Target: cupredoxin domain-containing protein from Paenactinomyces guangxiensis

Target sequence: MEYKAKISGMEVEAYRWDPGTIVVQKGESIRLHLHGLHGKVHRFSSPGLNIKGMVKKGEITTVTFQPNRNGTFELICHDHLTPETHGPMIGYITVINP

Starting minibinder: MEIDIILYLFKKKFKDENEAPFKILKYKNFNFLVVEIFKKLKLKPIYFKPGTTIKEAKKFVKEKYGITNYEPYPSKIYIN

Computed backbone of the complex, before any changes:
């Protein structure tokens, strides 16, 4: 279990989206290629962008979306929501005007 | 036009929940920077105005958050 690798008071572990932030333009058709490097499974969503899916360790999952409004939207892995599960694993998708 | 973006999902070790390297991302079509820091293990993006230099962004992060360590140059984000 990943928690057991912690050294008392010195190291912590957390899941990340890398990059943790992406910037896209409204109206673009975006394909995300999600590479699961660590963690058995990542069930993820960004409801404001109508993104939902799953990435398993060692696999690549592709999801497509077309943003139709400006803003910054969270991309959340629901398997890692709290520090106890090595989260919060939240990335950001920022949509700007062309 | 269809844009391809690569995202990696991985686990990273930190010295503590507030001490994290920051990453500077330059977006080619927008010519501005986003600095990613971690605070309490949560990603915190900082968006800079177009034209902000890497030196200015590093200075801001040092002054506001006391963070001077950073990851190497960001991974290739866009496939064009």
């Amino acid at each position: 279990m990943e928690y057991k690798a912690k050294i008392s008071g010195m190291e912590v572990e957390a899941y990340r989206w890398d990059p943790g932030t992406i910037v896209v333009q409204k109206g673009e058709s975006i394909r995300l290629h999600l590479h699961g490097l660590h963690g058995k499974v990542h069930r993820f969503s960004s409801p404001g962008l109508n993104i939902k899916g799953m990435v398993k360790k060692g696999e690549i999952t592709t999801v497509t979306f077309q943003p139709n409004r400006n803003g910054t939207f969270e991309l959340i892995c629901h398997d890692h929501l709290t520090p106890e599960t090595h989260g919060p694993m939240i990335g950001y998708i920022t949509v700007i005007n062309p | 036009m269809e844009i391809d973006i690569i995202l990696y999902l991985f686990k990273k070790k930190f010295k503590d929940e507030n001490e994290a390297p920051f990453k500077i991302l330059k977006y080619k079509n927008f010519n501005f920077l986003v600095v990613e820091i971690f605070k309490k293990l949560k990603l915190k993006p900082i968006y800079f105005k177009p034209g902000t230099t890497i030196k200015e962004a590093k200075k801001f992060v040092k002054e506001k958050y006391g963070i001077t360590n950073y990851e190497p140059y960001p991974s290739k984000i866009y496939i064009n």

All structures and binding outcomes here are computed predictions, not measurements.

## Variant 1

With L7M, K11L and E36M, predicted affinity falls sharply below that of the template, the best design so far. No reliable binding mode emerges. In the template, the binder's first strand sets L7 against target W17, P19, L32 and L34, while K11 forms a salt bridge with target E13. On the third strand, E36 hydrogen-bonds to target G20 and T21. Leucine and methionine cannot replace those polar side-chain interactions, but no single substitution can be blamed.

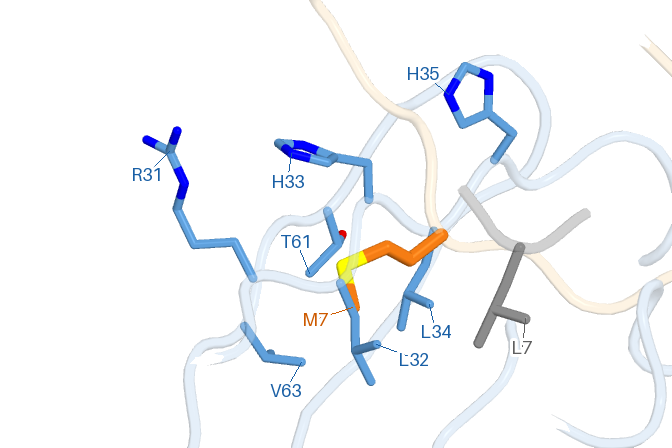
L7M, overlaid on the template's pose near target L32, H33 and L34, with the old side chain gray, the new one orange and target residues blue. Each close-up shows one of several predicted models, with close polar atoms joined by dashes; the description keeps to bonds found in a majority of the models.

## Variant 2

With F14I, L25S and K42D in place, modelled binding is weaker than for the template. I14 keeps the backbone hydrogen bond to target V12 but loses the phenyl ring's contact with target A14 and R16. S25 gives up a marginal touch on target T21, D42 leaves target P88, and binder L43 disengages from target G20 and Y92. The combined loss of packing may explain the drop.

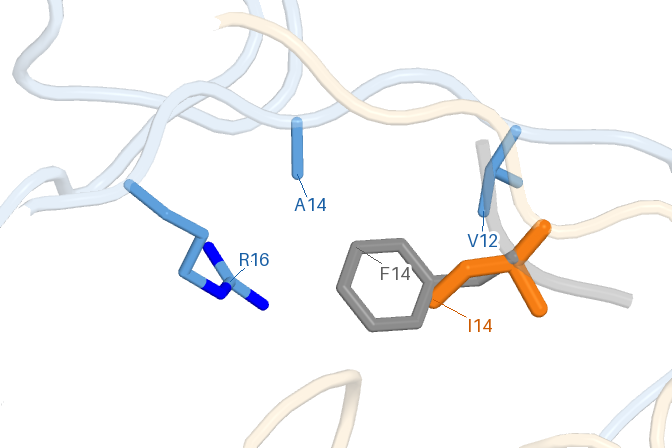
F14I beside target V12, A14 and R16.

## Variant 3

E71D is probably a neutral change, and the template stays. Binder loop residue E71 forms a salt bridge with target R16 that the shorter aspartate does not keep, so this bridge appears dispensable.

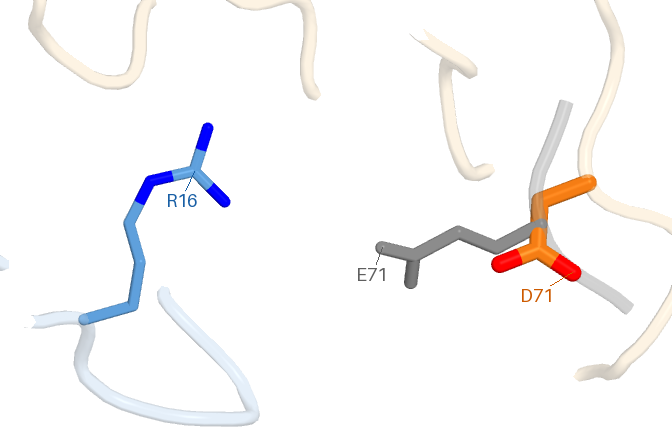
E71D and target R16.

## Variant 4

The binder with D4E and I6E should bind more tightly and becomes the template. On the first strand, E4 retains the aspartate's salt bridge to target R31 and hydrogen bond to target H33. Where I6 merely rested against target H35, E6 hydrogen-bonds to it and lies along H33. Acids plausibly suit this row of arginine and histidines, though neither substitution is tested alone.

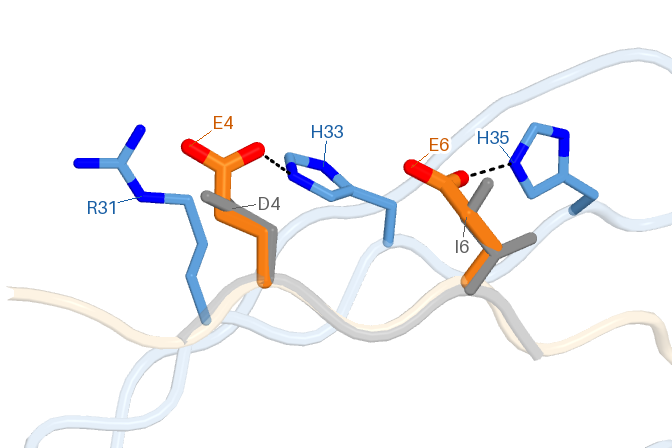
D4E and I6E with target R31, H33 and H35.

## Variant 5

As a result of E2K, K23R and I24V, some predicted affinity is lost. Near the binder's N-terminus, E2 hydrogen-bonds to target S29 and pairs with target R31. K2 does neither and brings a like charge beside R31, a possible cost. On the second strand, R23 preserves the salt bridge to target D18, and position 24 makes no lasting contact either way.

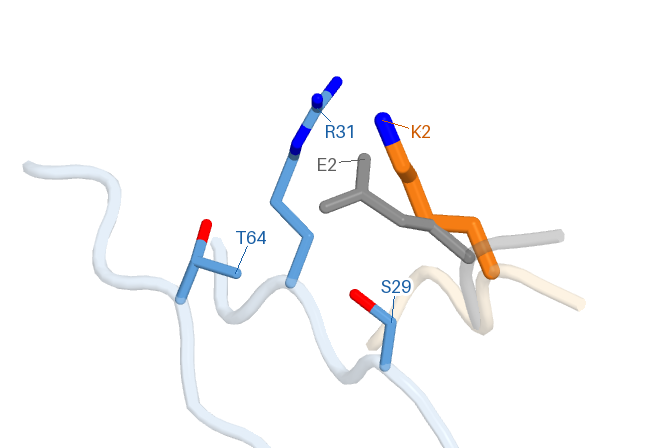
E2K near target S29 and R31.

## Variant 6

With P21D and K23R, affinity will probably decrease greatly. In the template, second-strand P21 has no persistent target contact and K23 pairs with target D18. The variant has no dependable docked structure, and the old contacts do not explain why.

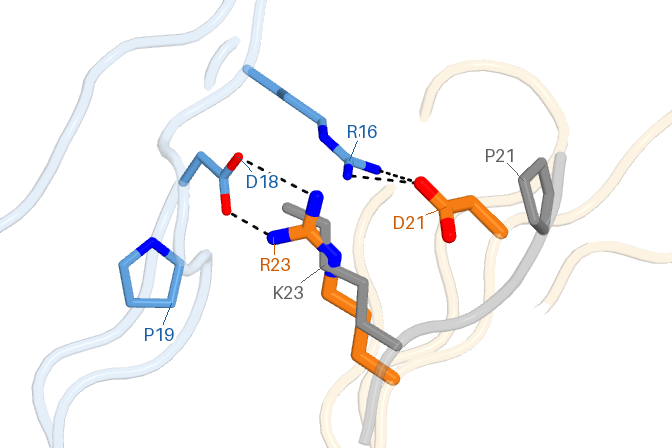
P21D and K23R near target R16, D18 and P19.

## Variant 7

With K11L and E36T in place, predicted binding is far weaker, again without a reliable pose. Leucine cannot form K11's salt bridge to target E13, and threonine may be too short for E36's hydrogen bonds to target G20 and T21. Either loss could be responsible.

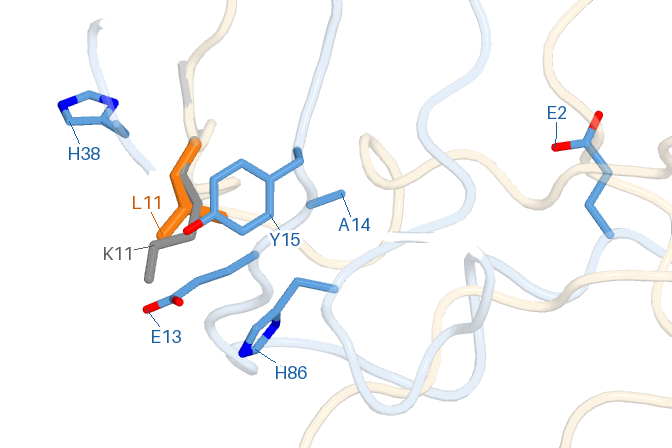
K11L among target E13, Y15, H38 and H86.

## Variant 8

E2K with K23R probably makes a worse binder. K2 loses the bridge to target R31 and only grazes target S29, while R23 keeps its pairing with target D18 and adds contact with target P19. Binder I5 and L7 also shed some hydrophobic packing. The decline in variant 5 therefore does not seem to require I24V.

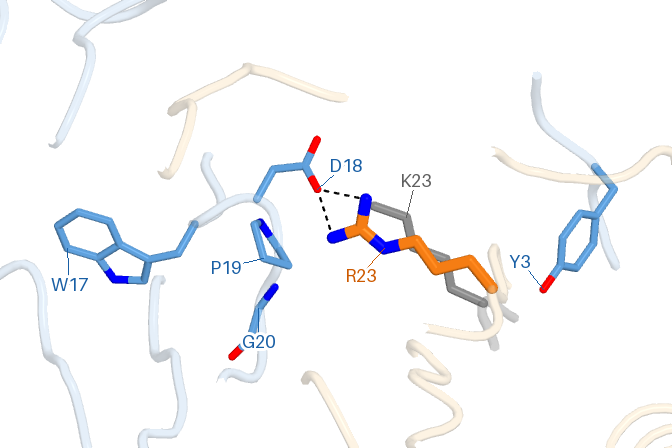
K23R near target W17, D18 and P19.

## Variant 9

The binder with Y8W should bind less tightly than the template. This first-strand position keeps its backbone hydrogen bond to target D18 and its contact with target H35 and L37, and the larger ring also presses on D18. Binder E36 loses its packing against target T21. Tryptophan may be too bulky here, though the contacts give no clear cause.

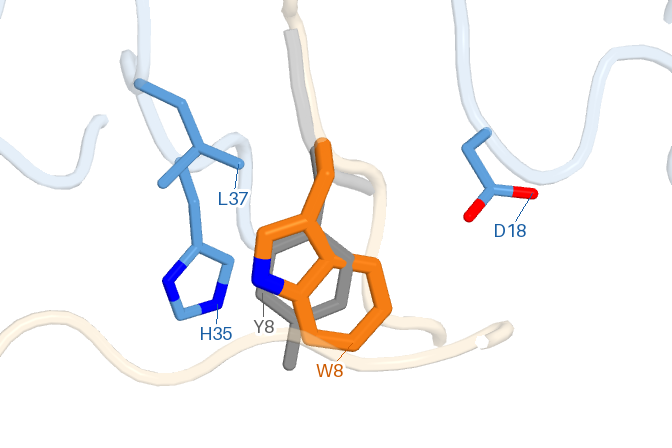
Y8W beside target D18, H35 and L37.

## Variant 10

As a result of E36P and Y78H, much predicted affinity is lost, and no credible complex forms. Binder loop residue Y78 has no stable target contact in this template, so suspicion falls on position 36. Proline cannot make the glutamate's hydrogen bonds to target G20 and T21 and may also distort the strand.

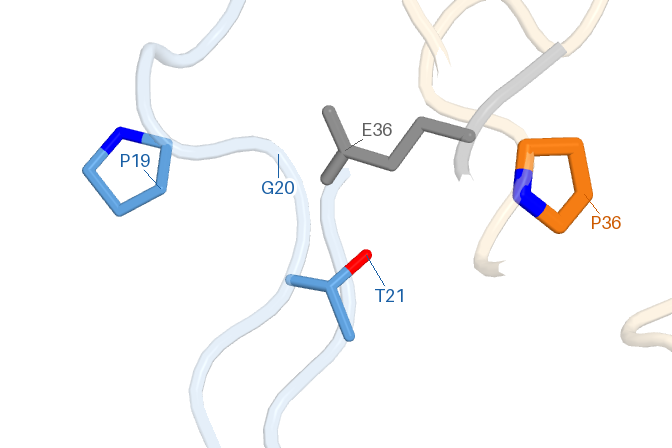
E36P, overlaid on the template's pose, near target P19, G20 and T21.

## Variant 11

With F10L, affinity will probably stay put, and the template is kept. L10, on the first strand, retains the backbone hydrogen bond to target R16 and still covers target D18, L37 and H38, although it no longer lies against R16. An aromatic ring seems unnecessary here.

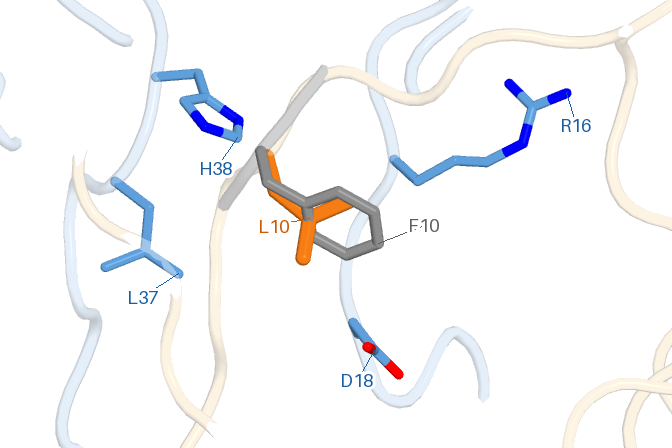
F10L with target R16, D18, L37 and H38.

## Variant 12

With I3S, F32G and Y47F in place, modelled binding is about the same, so none is carried forward. S3 preserves the first strand's backbone pairing with target S29 and R31, trading contact with target I30 for a hydrogen bond to target E28. In a loop, G32 gives up contact with target V23. On the fourth strand, F47 still rests on target T21 and T94 but lacks the hydroxyl that bonded to T94. These positions look tolerant, unless gains and losses cancel.

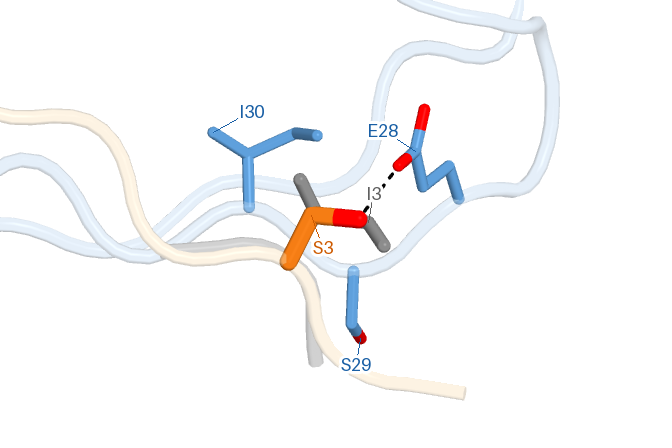
I3S beside target E28, S29 and I30.

## Variant 13

Y8R with Y27A probably weakens binding. R8 gains a salt bridge to target D18 but leaves target H35. Binder loop residue A27 still touches target V23 but loses the tyrosine's hydrogen bond to the backbone of target T21. The new charge pair apparently does not offset what the tyrosines provided.

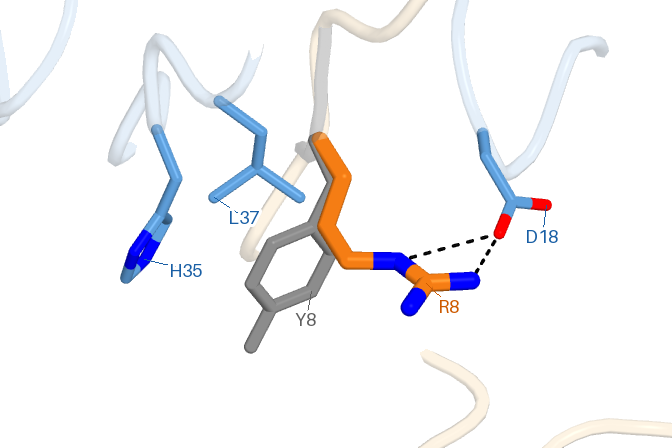
Y8R with target D18, H35 and L37.

## Variant 14

The binder with E2L and E36R should bind far less tightly, and it finds no convincing pose. Leucine removes E2's polar links to target S29 and R31. Arginine cannot accept hydrogen bonds as E36 does at target G20 and T21. Replacing E36 again accompanies a collapse, though never as the only substitution.

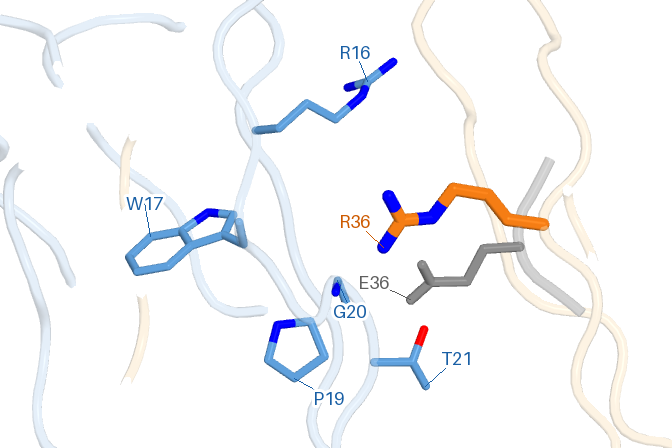
E36R, overlaid on the template's pose, near target P19, G20 and T21.

## Variant 15

As a result of E2K, K23R and F48L, predicted affinity is gained, and this becomes the template. K2 sits beside the like charge of target R31, and R23 keeps the bridge to target D18. Only F48L separates this from variant 8, so it appears to tip the balance, yet neither residue at this fourth-strand position holds a target contact. The effect may be indirect: binder loop residue Y73 now meets target P19, while binder S75 and Y78 engage target D18.

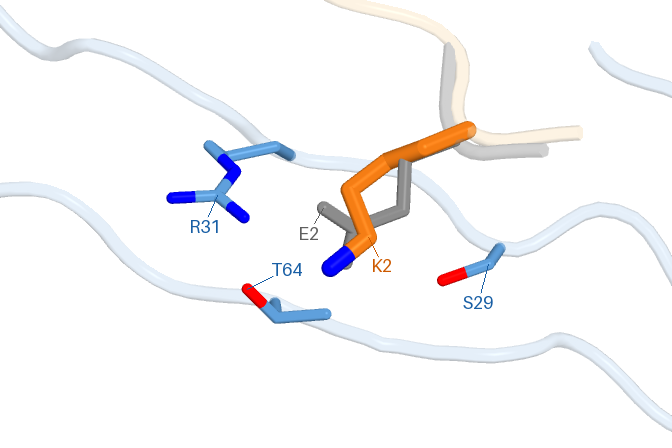
E2K near target S29 and R31.

## Variant 16

With P21D, affinity will probably increase, and the substitution is kept. Proline made no lasting contact here, whereas aspartate forms a salt bridge with target R16, the likely source of the gain. Binder K12 and R23 lie near that arginine, so an acid may also ease repulsion. P21D and K23R fared very poorly in variant 6, which lacked E2K and F48L, so the benefit seems to depend on background.

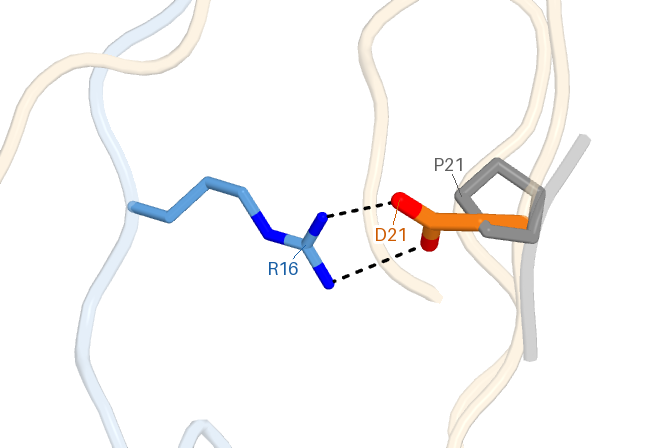
P21D and target R16.

## What the target favors

Variant 16 is the best design overall, predicted to bind far better than the start. It carries E2K, D4E, I6E, P21D, K23R and F48L.

Final sequence: MKIEIELYLFKKKFKDENEADFRILKYKNFNFLVVEIFKKLKLKPIYLKPGTTIKEAKKFVKEKYGITNYEPYPSKIYIN

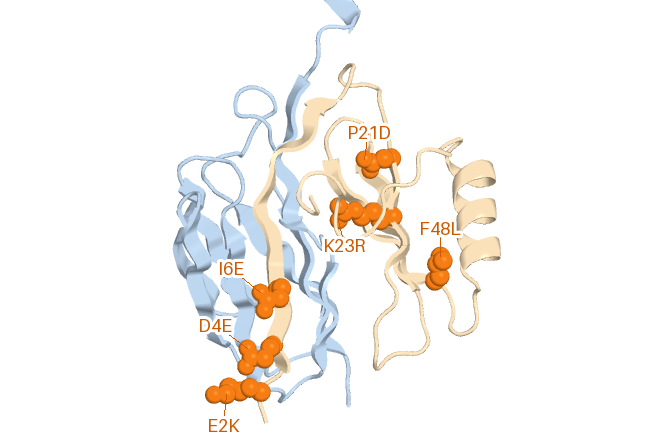
The final complex, with the target pale blue, the binder pale orange and side chains that differ from the start as orange spheres.

The predictions favor a binder whose first strand, residues 3 to 14, pairs through its backbone with the target segments V12 to D18 and S29 to H38. Hydrophobic binder I5, L7 and L9 fill the surface formed by target W17, I22, L32 and L34. Acids at binder positions 4 and 6 suit target R31, H33 and H35. With K2 and L48 present, an acid at 21 suits target R16, next to a basic residue at 23 for target D18.

The models also favor keeping binder E36 and K11, since every variant replacing either loses its pose, although the evidence for K11 always involves an E36 change. Tyrosine is preferred over tryptophan at binder position 8, and stripping packing from positions 14, 25 and 42 together is best avoided. Positions 3, 10, 32, 47 and 71 appear more forgiving. An added salt bridge does not guarantee a predicted gain, and a residue away from the interface, such as 48, can change how other substitutions fare.